The surface this nanobody covered lay on a bacterial plasmid stabilization protein, where two helices and the neighboring strands offered a mix of hydrophobic and charged side chains. All the structures here were modeled, and every effect on binding was computed from them, not measured.

Our target was: MPKRIRIAAEAEEELRSAIAWYNERRPKLGDELYAEAVDALDRLRETPVGAVPAHGSTAVPAPGSTAKDPVWRVFLKRFPYSVVYMVKGEEIQVIAFAHFKRRPGYWRK

Our starting nanobody was: QVQLQESGGGLVQPGGSLRLSCAASGSDYFFDKMGWYRQAPGKQRELVAAINIFRFTDYADSVKGRFTISRDNAKNTVYLQMNSLKPEDTAVYYCTASVLSLKREYWGQGTQVTVSS

In silico complex, binder last:
Amino acid sequence: MPKRIRIAAEAEEELRSAIAWYNERRPKLGDELYAEAVDALDRLRETPVGAVPAHGSTAVPAPGSTAKDPVWRVFLKRFPYSVVYMVKGEEIQVIAFAHFKRRPGYWRK
Amino acid sequence: QVQLQESGGGLVQPGGSLRLSCAASGSDYFFDKMGWYRQAPGKQRELVAAINIFRFTDYADSVKGRFTISRDNAKNTVYLQMNSLKPEDTAVYYCTASVLSLKREYWGQGTQVTVSS
Repeated sequence: MPKRIRIAAEAEEELRSAIAWYNERRPKLGDELYAEAVDALDRLRETPVGAVPAHGSTAVPAPGSTAKDPVWRVFLKRFPYSVVYMVKGEEIQVIAFAHFKRRPGYWRK
Repeated sequence: QVQLQESGGGLVQPGGSLRLSCAASGSDYFFDKMGWYRQAPGKQRELVAAINIFRFTDYADSVKGRFTISRDNAKNTVYLQMNSLKPEDTAVYYCTASVLSLKREYWGQGTQVTVSS
């Protein structure tokens, strides 16, 4: 079964704000960010949990990850953001769309 | 093998309300946009409302303030709350869902909404 995706309200707002910020800088640039974010979420559903990461878009442990409560992240290709998520059963819980300059682990507090 | 299953249509009096639901199944795709179109007899199919994964919404001018679209991303389900219904809202309502990465759009079979008699 494909994993379901749940996006925390804070993560939704982070991406919404980022999209608006890029659209202010150049028309439709935020739309490109949106498309990359959607592609990343789609790939998260297809990536087997616990498998050795394949080339390309690779999930790695995020700051604040523990063996008991693993937290993962994948990086966007063209934008300085990562998608930070947890896996709970058949559900992927996106907890942040984190800009590279944000304090590592801020999503835990 | 994507299947869109619509429910909630029917007959209602002017000024009444209906809530349409549409669940997407049969795929592991992430639907970035979901929405509703309608087609009345003798008219072209028109957008009613759309909502993306971040809950940005788009509404036809004729339904703004009366209809509310929402979605549950975990269930791949979109809802249309239709209030203050008018005879001109009578139409077949079609659920849609899209996968941006595949450039594909899926359509339900439609559900009849009839306002008044």

We numbered each chain sequentially, without an antibody numbering scheme. Each step edited the binder that was best so far, the incumbent.

We began in CDR2 with F54->N. The starting design had no reliable pose, so we could not say what F54 touched. With this edit, we saw looser predicted binding. The small polar residue left the pose uncertain, with no contacts to explain the drop.

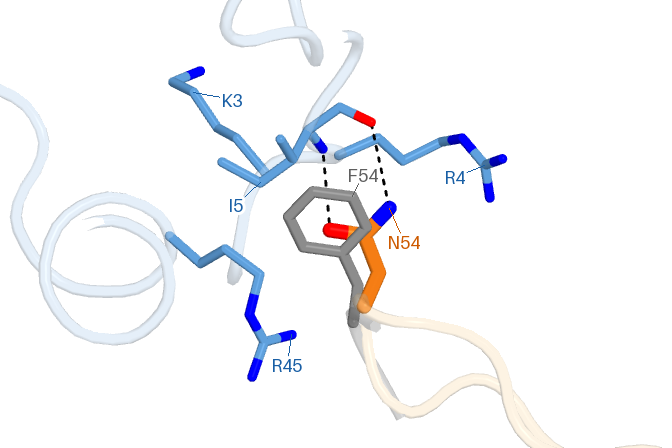
F54->N near target K3, R4, I5 and R45, with the old binder laid onto the new pose, the old side chain gray, the new one orange and target residues blue. In every panel, a dashed line is a polar contact in that particular model; the text follows the consensus of the predictions, so the two can differ.

At the same unplaced residue came F54->Y. The binder was predicted to bind worse. Tyrosine kept the ring and added a hydroxyl, but again no trustworthy pose offered a reason.

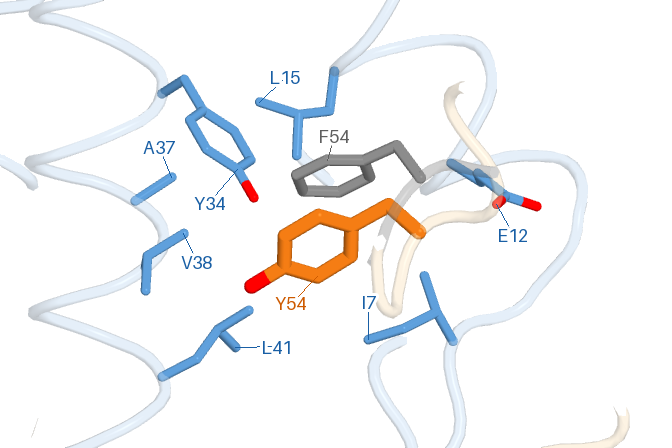
F54->Y beside target I7, L15, Y34, V38 and L41.

Next was S27->E in CDR1, where the serine's contacts were likewise unknown. Against the target, this variant performed far better than the incumbent in the prediction, and replaced it. A credible pose now emerged, yet E27 made no lasting contact with the target. Its effect may have been indirect, perhaps through the loop's shape or charge.

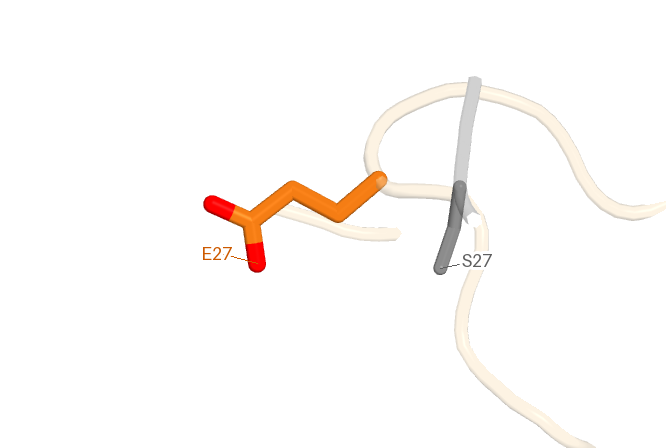
S27->E, with no target residue close enough to draw.

F30->V shrank a CDR1 residue that lay against target I5, V38, L41, D42 and R45. What we saw was much looser predicted binding. The pose became unreliable, probably because valine was too short to fill the space between strand and helix.

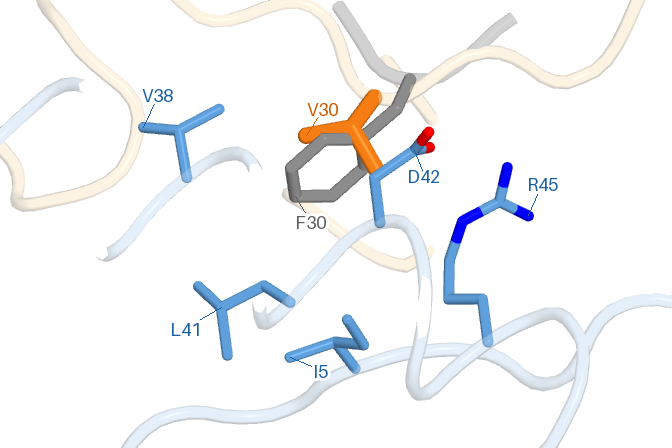
F30->V among target I5, V38, L41, D42 and R45.

In CDR3, S101->K replaced a serine that only grazed target D42. The binder was expected to bind better, and became the incumbent. K101 formed a salt bridge with D42, and binder F56 gained packing against target L15. Lysine's reach and positive charge likely suited the acidic partner.

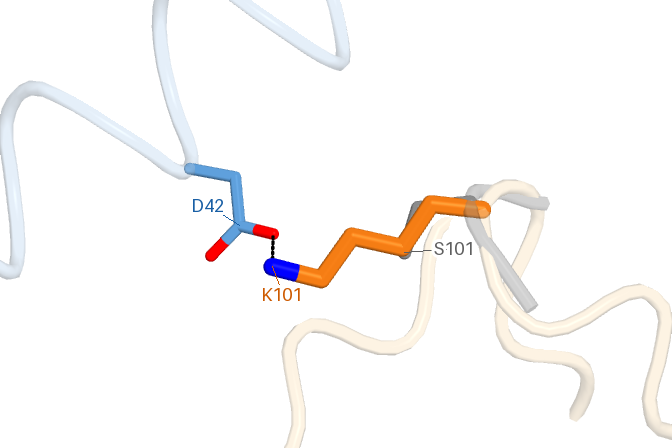
S101->K beside target D42.

K101->Y then edited the lysine paired with target D42. In the model, the variant performed far worse than the incumbent. No dependable pose remained. Since serine had supported a pose without that salt bridge, the bulky ring was probably a problem beyond the lost charge.

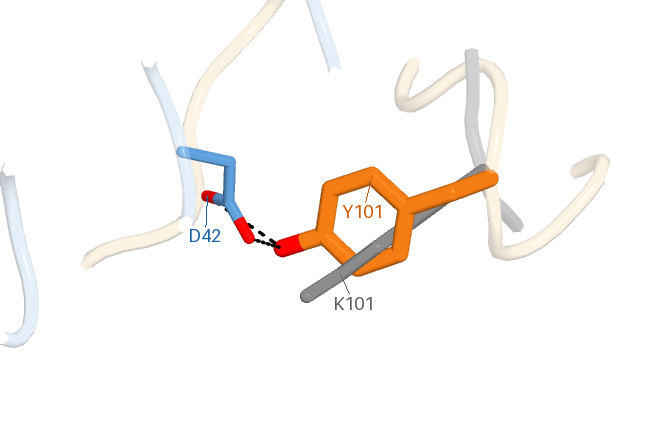
K101->Y beside target D42.

Next door, L100->F changed a leucine resting on target Y34, A35 and V38. This gave looser computed binding. Phenylalanine kept A35 and V38 but lost Y34, while binder framework residue A74 gained a backbone hydrogen bond to target R4. The flat ring presumably fitted this helix face less well than leucine.

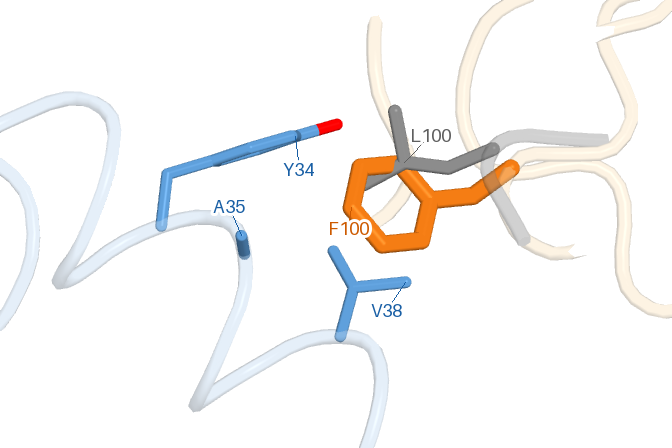
L100->F against target Y34, A35 and V38.

Back in CDR1, Y29->D replaced a tyrosine that merely brushed target R45. The binder was predicted to bind about equally well, and the incumbent stayed. Aspartate also just brushed R45, so a nearby opposite charge apparently added little without a real pairing.

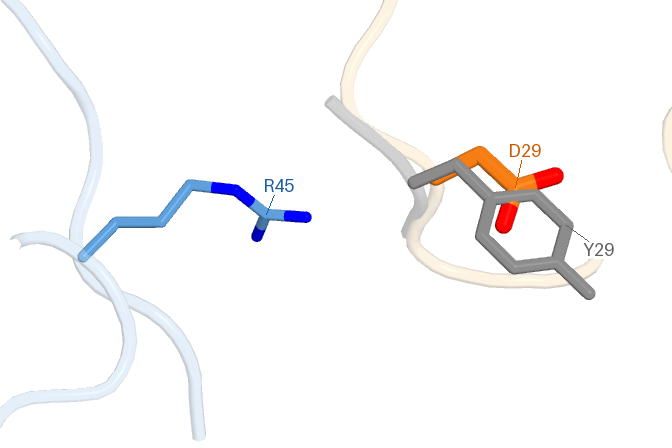
Y29->D near target R45.

D28->T altered a residue with a backbone hydrogen bond to target R45. The variant performed on par with the incumbent in the prediction and was not kept. The bond survived, as a backbone bond can when the side chain changes. Binder Y29 gained packing on target D42, F30 gained a backbone hydrogen bond to D42 but lost target V38, and K101 switched its salt bridge from D42 to target D39. These shifts may have balanced out.

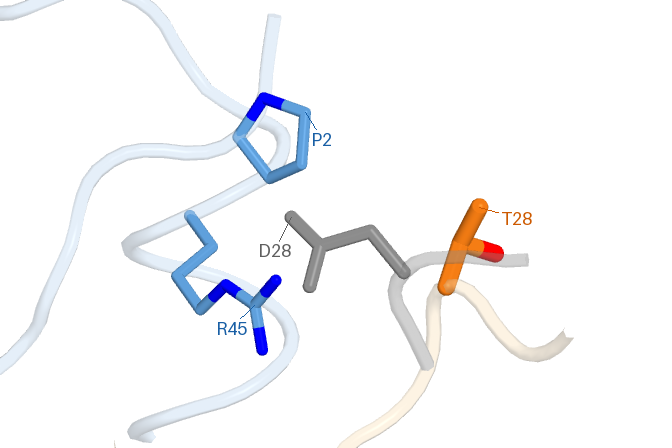
D28->T near target P2 and R45.

L100->T returned to the leucine on target Y34, A35 and V38. Here we saw looser modeled binding. Threonine held no consistent contact, although binder K33 now leaned on Y34. Together with the phenylalanine result, this suggested a site suited to leucine's size and shape as well as its hydrophobicity.

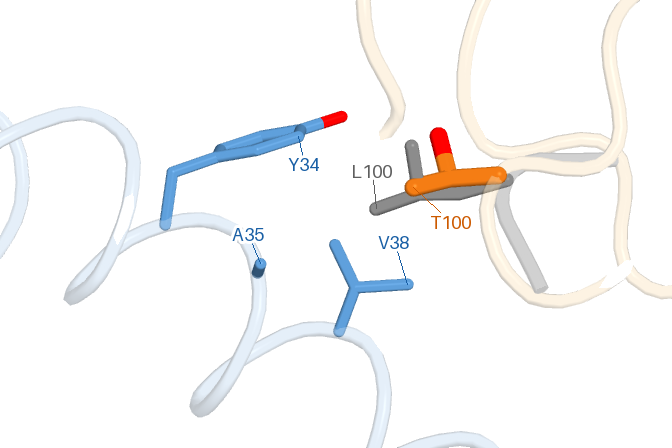
L100->T near target Y34, A35 and V38.

D32->W changed a CDR1 aspartate that touched target V38 and made two hydrogen bonds to target Y34, one involving backbone. The binder was expected to bind far worse. The model could no longer place it with confidence. Tryptophan likely both broke a polar link and crowded the helix.

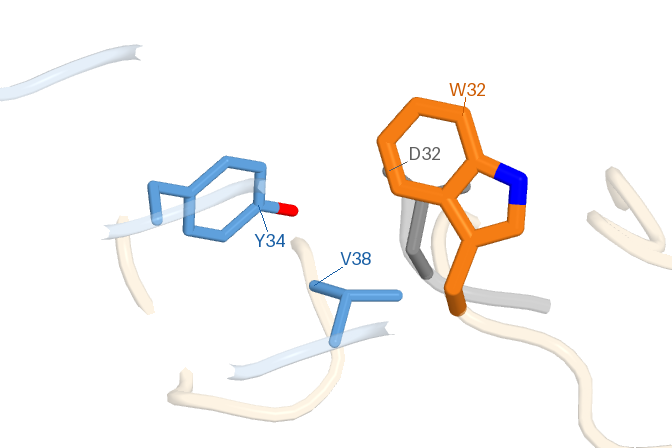
D32->W beside target Y34 and V38.

In CDR2, N52->T replaced an asparagine lying against target Y34. The variant performed better than the incumbent in the model and took over. T52 lay against the same tyrosine, so the contacts did not explain the gain. Its branched, less polar side chain may have sat more comfortably on the ring.

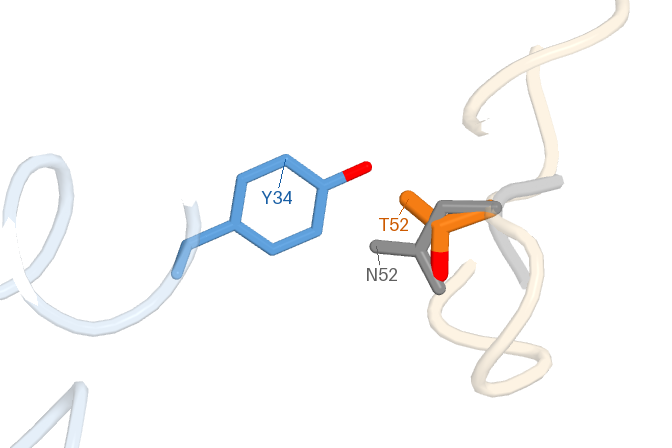
N52->T against target Y34.

F30->W enlarged the ring that touched target I5, V38, L41, D42 and R45. We saw roughly steady predicted binding and kept the incumbent. Tryptophan retained I5, L41 and R45, gave up V38 and D42, reached target R4 and I92, and hydrogen-bonded to the backbone of target K3. Binder I53 gained contact with L41, while K101 lost its bridge to D42. The new contacts plausibly paid for the lost ones.

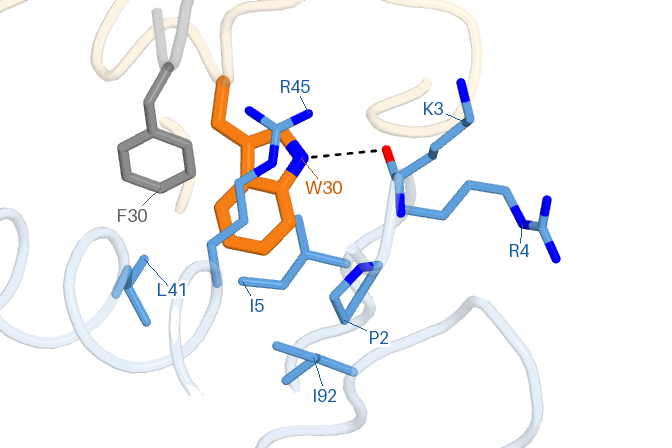
F30->W among target K3, R4, I5, L41, R45 and I92.

F54->M revisited a residue now seen nestled among target I7, L15, Y34, A37, V38, L41 and F97. The binder was predicted to bind far worse. Methionine reached only I7, L15 and Y34. This pocket seemed to want a broad, wholly nonpolar ring, which would also fit the earlier results with asparagine and tyrosine, though those lacked reliable poses.

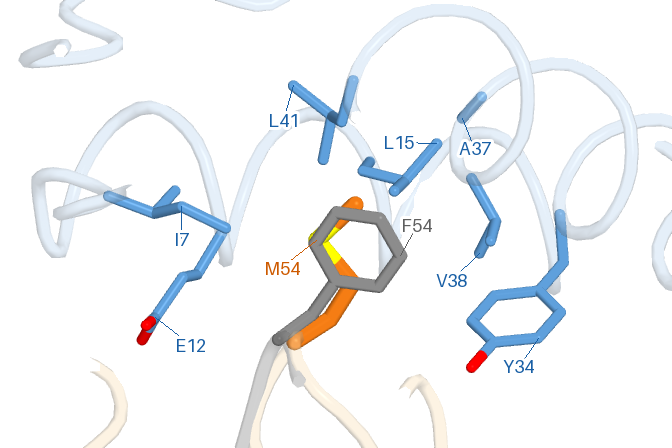
F54->M among target I7, L15, Y34, A37, V38 and L41.

Beside it, I53->K replaced an isoleucine in only glancing contact with target I7 and E12. The variant performed far worse than the incumbent in the prediction. Its pose was uncertain, a loss those light contacts could hardly explain. Perhaps a charge was unwelcome so near the hydrophobic pocket, or isoleucine had supported the loop.

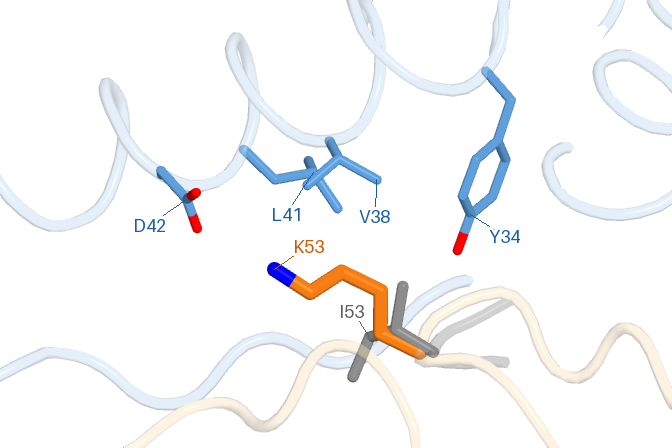
I53->K near target Y34, V38, L41 and D42.

F30->Y added a hydroxyl to the ring set against target I5, V38, L41, D42 and R45. We saw much looser predicted binding. Tyrosine hydrogen-bonded to the backbone of I5 but packed only on I5 and R45. Binder D28 gained a salt bridge to R45, and K101 lost its own to D42. Satisfying the hydroxyl may have drawn the ring away from L41, which both phenylalanine and tryptophan had touched.

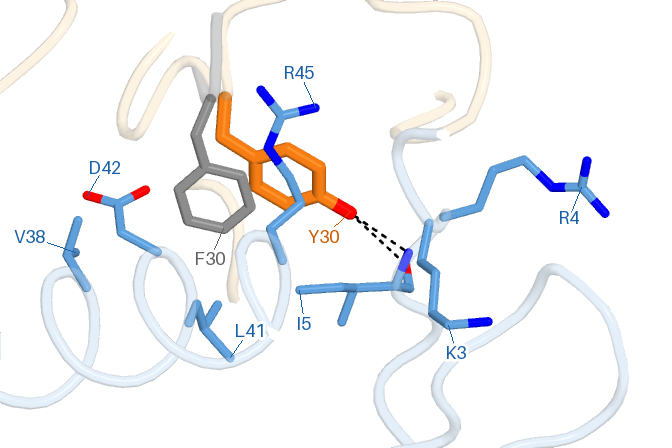
F30->Y among target I5, V38, L41, D42 and R45.

The best design overall carried S27->E/N52->T/S101->K. It had a confidently modeled interface and was predicted to bind far better than the start.

Its sequence was: QVQLQESGGGLVQPGGSLRLSCAASGEDYFFDKMGWYRQAPGKQRELVAAITIFRFTDYADSVKGRFTISRDNAKNTVYLQMNSLKPEDTAVYYCTASVLKLKREYWGQGTQVTVSS

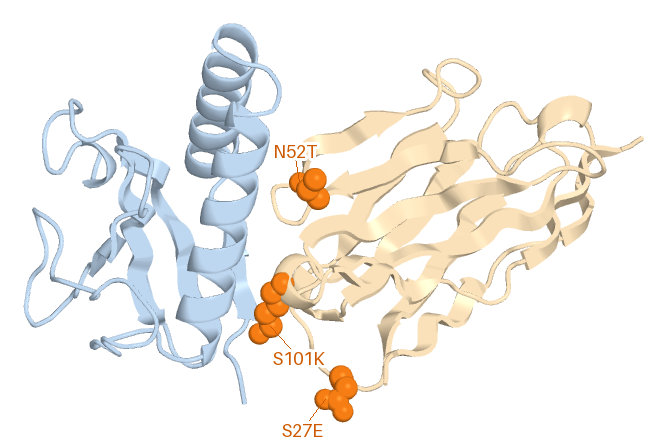
The whole final complex, with the target pale blue, the binder pale orange and side chains that differ from the start as orange spheres.

So what did this target want? The predictions favored two hydrophobic anchors on the binder: phenylalanine at 54, filling the pocket between the target's helices and strands, and phenylalanine or tryptophan at 30, against target I5, L41 and R45. Along the helix bearing target Y34 and D42, they favored leucine at binder position 100, a hydrogen-bonding aspartate at 32, threonine at 52 and a positively charged lysine at 101. Glutamate at 27 helped without a steady contact, while 28 and 29 each tolerated the one substitute tried. Binder R55 paired with target E12, and F56 covered target L15, R16 and I19, though neither was edited.

The predictions argued against shrinking either anchor or giving it a hydroxyl, against lysine at 53, against threonine at 100, and against bulky rings at 32, 100 or 101.